# Fitting a nanobody to the helices, strands and loops of a UPF0235 protein

This site asks a binder to cover greasy side chains while satisfying the charges and backbone polar groups mixed in among them. Burying nonpolar surface generally pays, but a polar group stripped of water needs a new partner. The target is UPF0235 protein CM15mP3_10440 from Candidatus Poseidoniales, and the binder is a 119-residue nanobody. All structures and binding effects here come from computation, not measurement.

Target sequence: MEFYDCLQNTLSGAILIAVHVTPGAKHSGILGYDRWTKNLRIAVRAQAEGGKANNAVIHVLAELLNVAKSNLEITAGQRTRSKKIMISDCDIQLIKKALDRILS

Starting nanobody: QVQLQESGGGLVQSGGSLRLSCAASRNSPIFMLMGWYRQAPGNQRELVASIEFLGDTEYVDSVKGRFTISRDIAENTVYLQMNSLNPEDTAVYYCKGDRSILIREESYWGKGTQVTVSS

Folding the sequences together gives this model.
Amino acid sequence: MEFYDCLQNTLSGAILIAVHVTPGAKHSGILGYDRWTKNLRIAVRAQAEGGKANNAVIHVLAELLNVAKSNLEITAGQRTRSKKIMISDCDIQLIKKALDRILS
Amino acid sequence: QVQLQESGGGLVQSGGSLRLSCAASRNSPIFMLMGWYRQAPGNQRELVASIEFLGDTEYVDSVKGRFTISRDIAENTVYLQMNSLNPEDTAVYYCKGDRSILIREESYWGKGTQVTVSS
């Protein structure tokens, strides 16, 4: 599936997911996949300031992937809408299955 | 094809309780917003309760405190616990699922389940 290109394996065995975040939305959830930037598009109700949107993005991904929030960490783009998020202790096939249910 | 199937309707006496369930078919996407609507004869279909992906809920005023919407994302199922029912709650109850909250308004409806509250 083309949208799997938002995922990247790391040497440590963790997985990176590329996302684009729209803060201040009416509803939180997955907006879709951007094939040009290879980002999963996420909307959150939280505003951008004070790390609130970052916390909300982690919550969306934890629910989508059925993983603990502690297994998710923003590793790039802390202050920007385009972010890289590390997923620890999760099988990439489970992540792909979750994306299939949203984007297929 | 995406299909939503309601269950749990029936006849109940005033003051009673019912629990409605709505299951999405096996190949359905995960919905970003799900809700329950109802329609009594001669009336327009109205929102009863909705729940978004992260669990935030909304209720019409007439059911607040009596009805509770919940969902199981993994099972792609939404529930409506209806307590303290009165005859004015009598209607066909419909499940709705929305796949996208912004770009594509793909909405899916169940066939409905009858709820009848006797005095």

Numbering is sequential along each chain, with no antibody scheme. Every swap is in the binder and is made on the template, meaning the best design so far.

At the start, the binder's CDR1 lies against target G29, I30, R101 and I102. CDR2 spans target H27, S28 and R45 and the helix carrying H59, V60, E63 and L64. CDR3 reaches target H27, L31 and the C-terminus.

## Design 1: S100→T and I101→L

Here's what S100→T and I101→L do in CDR3: they raise predicted affinity. I101 rested on target H27 and L31, whereas L101 lies along target H27, S28 and G29 and forms a backbone hydrogen bond with target I30. T100, like the serine, only grazes the surface. The backbone pairing plausibly helps, though neither swap is isolated. Both carry forward.

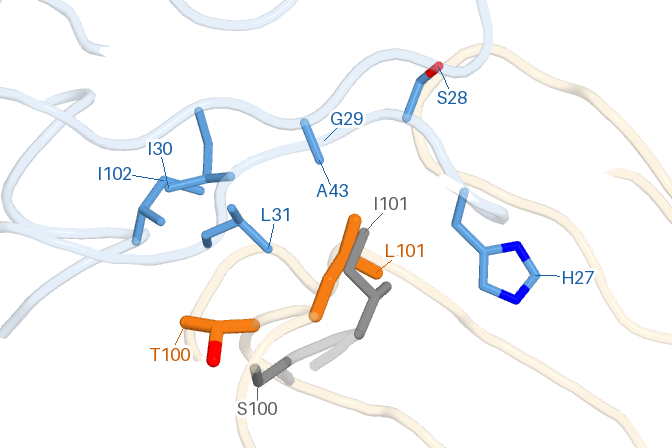
I101→L and S100→T, with old side chains gray, new ones orange, and target residues including H27, I30 and L31 blue. Only one of the repeated predictions is pictured each time, with dashes for its possible hydrogen bonds; the text goes by what most predictions agree on, which may be fewer bonds.

## Design 2: E52→L and L54→N

Put simply, E52→L and L54→N in CDR2 make the binder stick far less tightly in the prediction. E52 hydrogen-bonded to target H27 and S28 and formed a salt bridge with target R45, while L54 covered the helix around target V60. The variant cannot be placed reliably, but both swaps reverse polarity, so either could be responsible. The template stays.

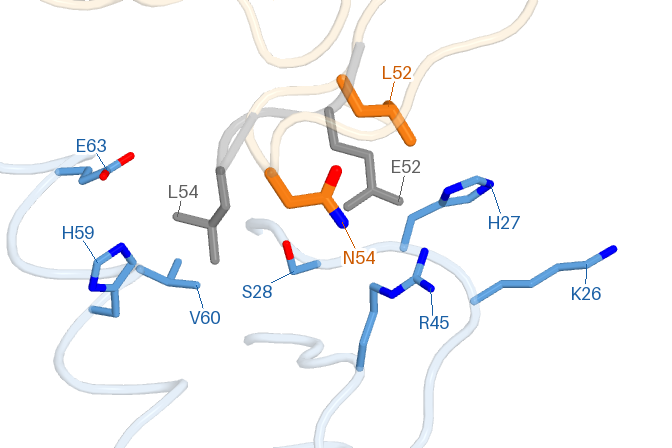
E52→L and L54→N beside target H27, R45, H59 and V60.

## Design 3: L101→I and L102→I

Grafting L101→I and L102→I onto the template loosens its predicted grip. These CDR3 leucines lay along target H27 to G29 and L31, and their replacements have no trustworthy placement. Isoleucine branches closer to the backbone and may fit this stretch less well. Both leucines stay.

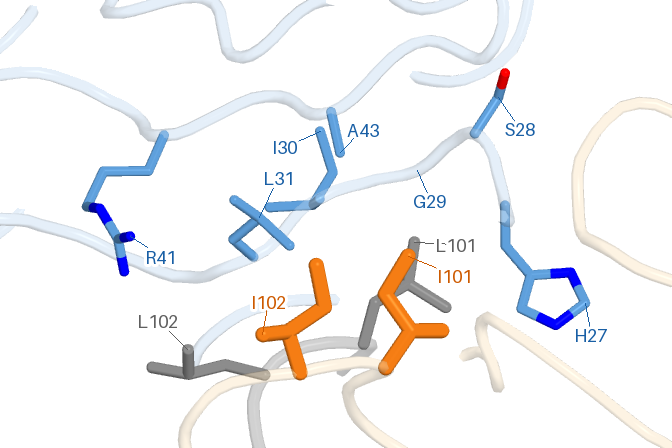
L101→I and L102→I near target H27 through L31.

## Design 4: L54→V

Predicted binding by the L54→V variant resembles the template's. The shorter CDR2 side chain keeps target H59 and V60 but gives up target S28 and E63, while binder M32 gains target I102. A smaller aliphatic group seems adequate here, but the swap is not kept.

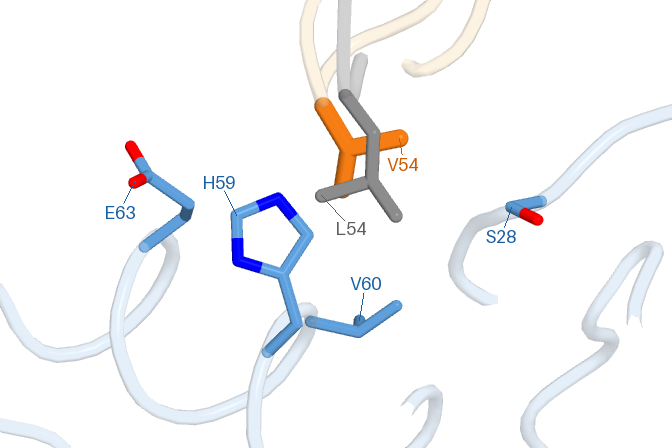
L54→V against target S28, H59, V60 and E63.

## Design 5: T100→D

With T100→D, the modelled interaction suffers. This CDR3 threonine only brushed target I30, L31 and I102, and the variant's position is uncertain. A carboxylate may be costly so near those nonpolar residues. T100 stays.

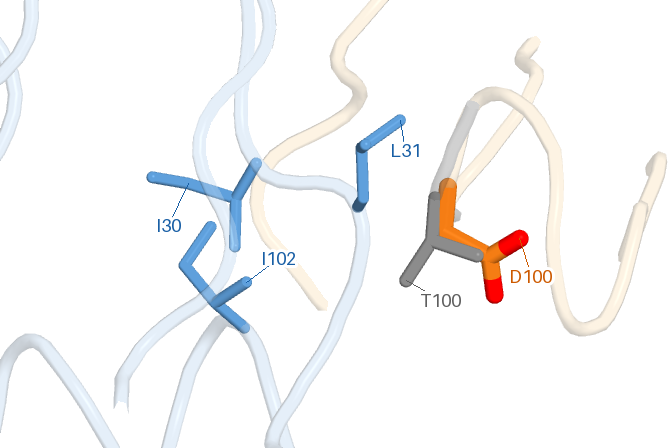
T100→D near target I30, L31 and I102.

## Design 6: R99→K and L101→G

Here's what R99→K and L101→G do in CDR3: they lower predicted affinity. Arginine hydrogen-bonded to the backbone of target I102 and S104, and lysine keeps only the latter. Glycine loses the leucine's contacts with target H27 to G29 and its backbone bond to target I30. Either loss could matter, and neither swap is kept.

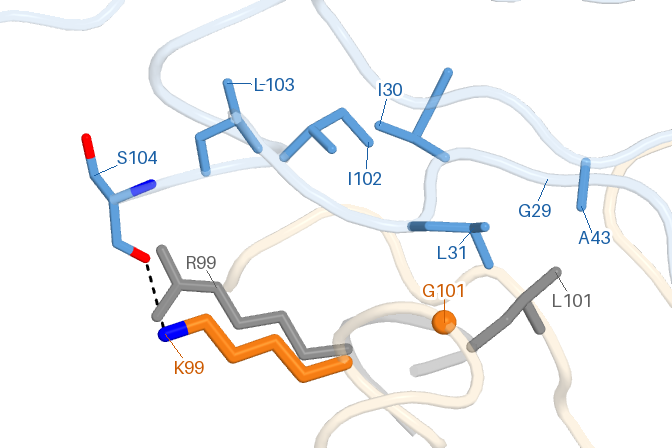
R99→K and L101→G with target I30, I102 and S104.

## Design 7: E52→D

Put simply, E52→D is predicted to make the binder stick far more tightly. Aspartate gives up the salt bridge to target R45 and the hydrogen bond to target H27, but nestles against target H27 and S28 and keeps the bond to the latter's backbone.

Its CDR2 neighbour F53 now pairs backbone to backbone with target S28, while binder M32 and T100 settle against target I102 and L31, respectively. Removing one methylene probably lets the loop seat closer, outweighing the lost bonds. This becomes the template.

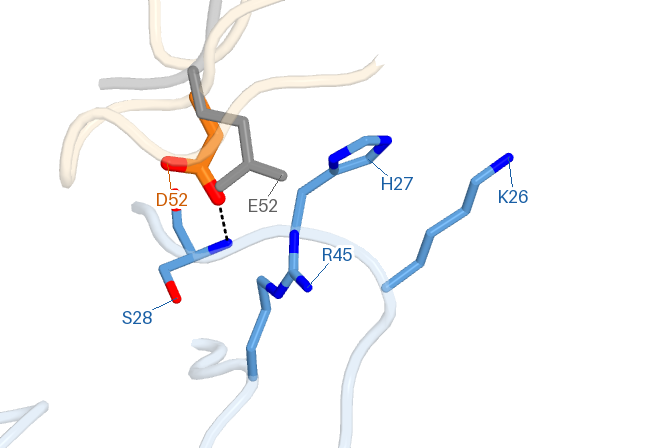
E52→D among target K26, H27, S28 and R45.

## Design 8: P29→Q and R99→W

Grafting P29→Q and R99→W onto the template loosens its computed grip. In CDR1, glutamine meets target R101 more fully than proline did and bonds to the backbone of target S104. In CDR3, tryptophan only skims that serine, losing arginine's backbone bonds to target I102, L103 and S104. The losses appear to outweigh the gains, and the template stays.

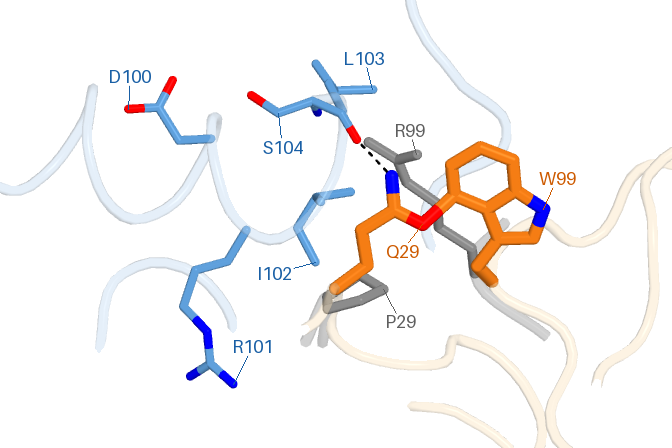
P29→Q and R99→W beside target R101 through S104.

## Design 9: L33→V and L54→V

Predicted binding with L33→V and L54→V trails the template's. Both positions keep their partners: target H27 for CDR1 residue 33, and target S28, H59 and V60 for residue 54. Elsewhere, F53 loses its backbone bond to target S28, and R99 its bond to target I102. The shorter side chains may shift how the loops sit. Neither is kept.

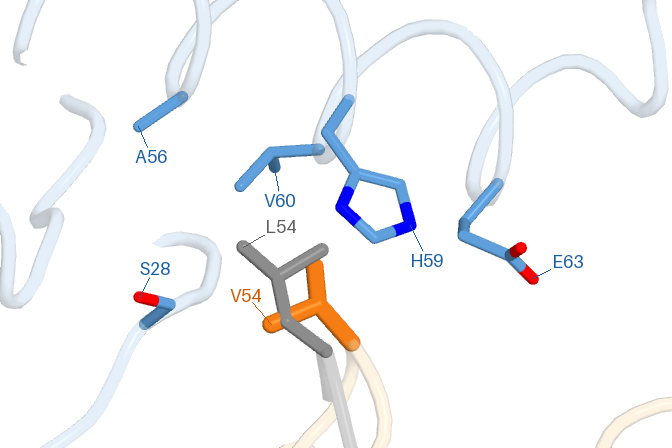
L54→V with target S28, H59 and V60.

## Design 10: P29→A and L101→V

With P29→A and L101→V, the predicted interaction suffers. Position 29 only grazes target R101 either way. Valine, however, leaves the leucine's place along target H27 to I30 and meets target S104, while binder M32 loses target I30 and I102. That suggests an unfavorable CDR3 rearrangement, although the swaps are not separated. The template stays.

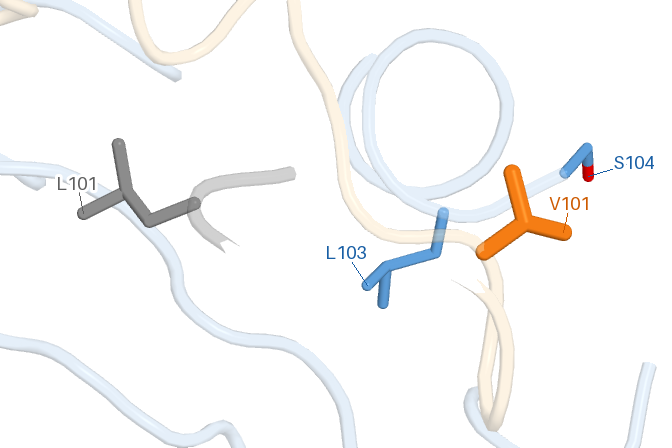
L101→V near target L103 and S104, with the old binder laid onto the new pose.

## Design 11: L33→G and L54→G

Here's what L33→G and L54→G do: they sharply lower predicted affinity. Position 33 lets go of target H27, and position 54 trades its cover of target S28, H59 and V60 for a backbone hydrogen bond to that H59. Lost burial and floppier loops are likely causes. Both leucines stay.

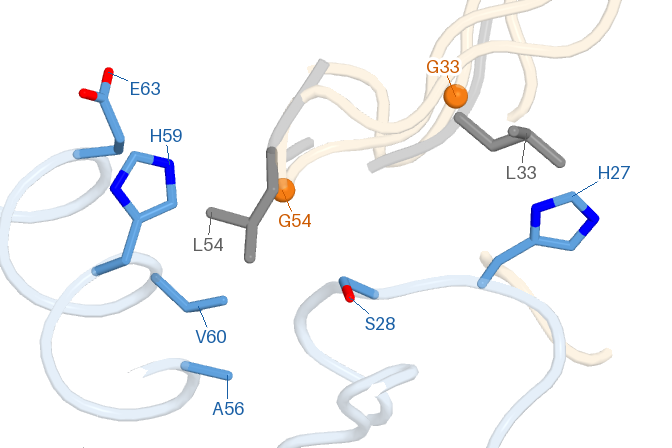
L33→G and L54→G facing target H27, H59 and V60.

## Design 12: D52→L

Put simply, D52→L is expected to make the binder stick far less tightly. No dependable bound arrangement emerges. Leucine roughly matches aspartate's shape but cannot reproduce its hydrogen bond to the backbone of target S28, which suggests polarity matters here. D52 stays.

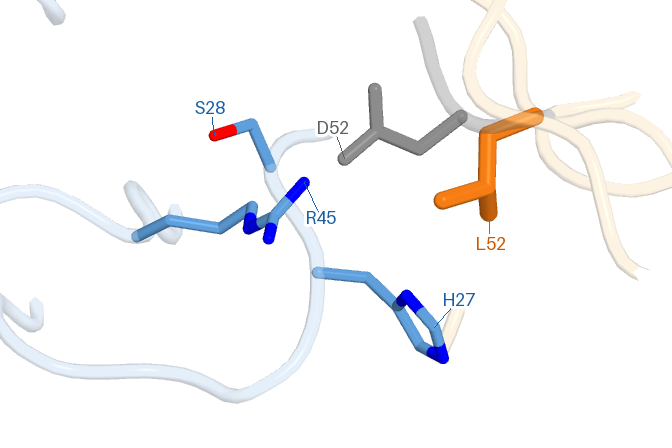
D52→L beside target H27, S28 and R45.

## Design 13: D52→S and F53→L

Grafting D52→S and F53→L onto the template greatly loosens its predicted grip. D52 fitted against target H27 and S28, and the F53 ring covered target V60, E63 and L64. With two CDR2 side chains shrunk and no reliable structure, the contacts cannot apportion the loss. Neither swap is kept.

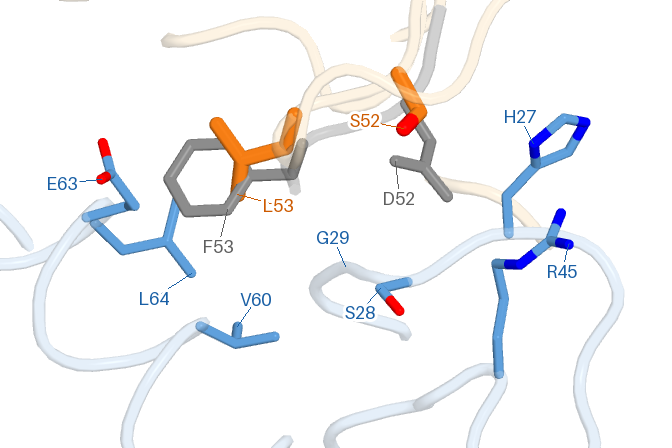
D52→S and F53→L with target H27, S28, V60 and L64.

## Design 14: S28→A and L102→N

Predicted binding with S28→A and L102→N surpasses the template's. In CDR3, leucine simply leaned on target L31. Asparagine pairs with that residue backbone to backbone, and hydrogen-bonds to target R41 and the backbone of target Y33. In CDR1, A28 loses the serine's backbone bond to target R101. The new bonds to the strands are the likelier benefit, though the swaps are untested separately. Both carry forward.

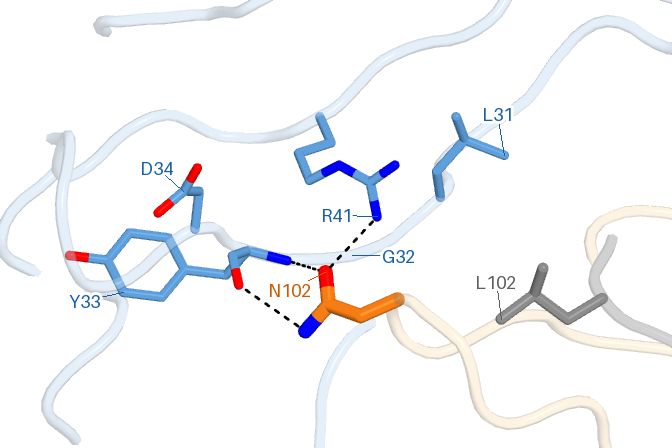
L102→N by target L31, Y33 and R41, with the old binder laid onto the new pose.

## Design 15: L101→M

With L101→M, the modelled interaction suffers badly. In the current template, this CDR3 leucine has moved to rest on target L103, whereas methionine meets target H27 and L31. Those contacts alone do not explain so large a drop. L101 stays.

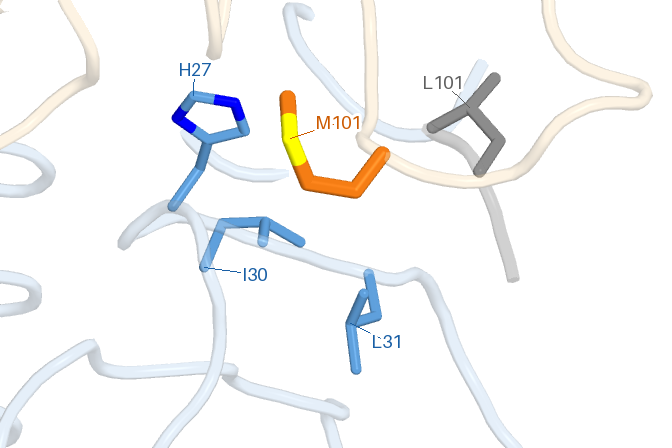
L101→M near target H27, I30 and L31, with the old binder laid onto the new pose.

## Design 16: D52→A and R99→K

Here's what D52→A and R99→K do: they lower predicted affinity. Alanine still touches target H27, but both it and F53 lack the template's hydrogen bonds to target S28. Lysine keeps the bond to target S104, which points to CDR2 as the likelier problem. New contacts, including a salt bridge from binder E58 to target K26, apparently fail to compensate. The template stays.

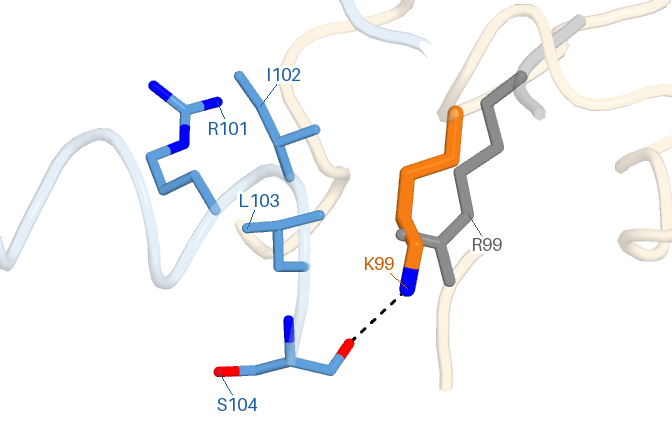
R99→K beside target R101 through S104.

## Design 17: F53→L

Put simply, F53→L is predicted to make the binder stick far less tightly. Leucine retains the backbone bond to target S28 and still reaches target G29 and L64, but loses target V60 and E63. This single swap suggests that the broad ring is needed to cover the helix. F53 stays.

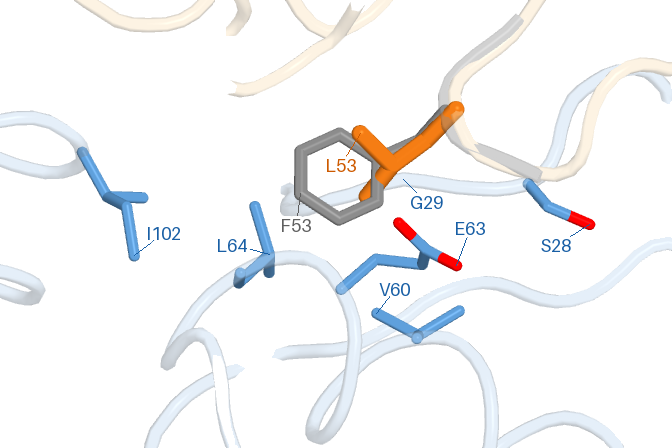
F53→L against target G29, V60, E63 and L64.

## Design 18: L54→W

Grafting L54→W onto the template greatly loosens its modelled grip. Tryptophan leaves target A56 and H59 for target G29, E63 and L64, while binder D52 loses its hold on target H27 and S28. The bulky ring probably pries CDR2 out of its seat. L54 stays.

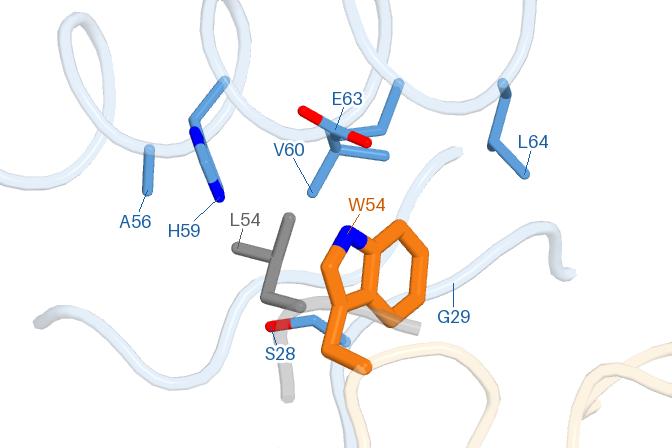
L54→W among target S28, H59, V60 and L64.

## What this target wants

The best design overall is design 14, which carries S28→A, E52→D, S100→T, I101→L and L102→N. It is predicted to bind far better than the starting nanobody, and its interface is modelled with confidence.

Final nanobody: QVQLQESGGGLVQSGGSLRLSCAASRNAPIFMLMGWYRQAPGNQRELVASIDFLGDTEYVDSVKGRFTISRDIAENTVYLQMNSLNPEDTAVYYCKGDRTLNIREESYWGKGTQVTVSS

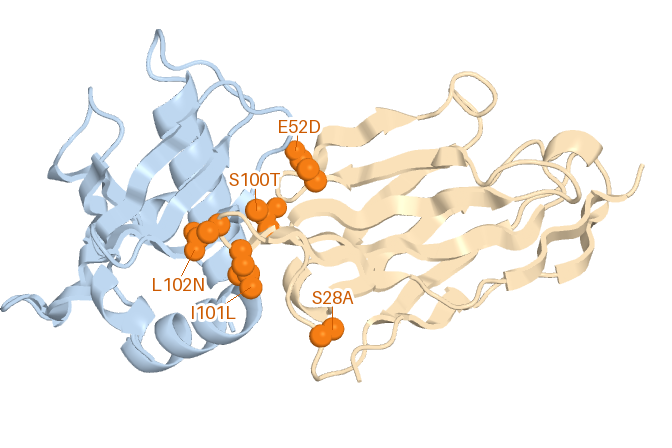
The whole final complex, with the target pale blue, the binder pale orange, and side chains that differ from the start as orange spheres.

The predictions favor a closely seated CDR2. That means a short, polar aspartate at 52 bonding to the backbone of target S28, phenylalanine at 53 across target V60, E63 and L64, and a medium aliphatic side chain at 54 over target H59 and V60. Binder D56 supplies a salt bridge to target R45, while CDR1 adds nonpolar cover through I30, M32 and L33.

In CDR3, they favor arginine at 99 near the target's C-terminus, uncharged threonine at 100, leucine at 101, and asparagine at 102 bonding to the target's strands. The evidence for 99 and 102 comes only from paired swaps.

They disfavor a nonpolar residue at 52, leucine in place of the ring at 53, tryptophan at 54, aspartate at 100, methionine at 101, and trimming 33 and 54 together. At this site, a snug fit with satisfied backbone hydrogen bonds appears to be worth more than extra bulk or another salt bridge.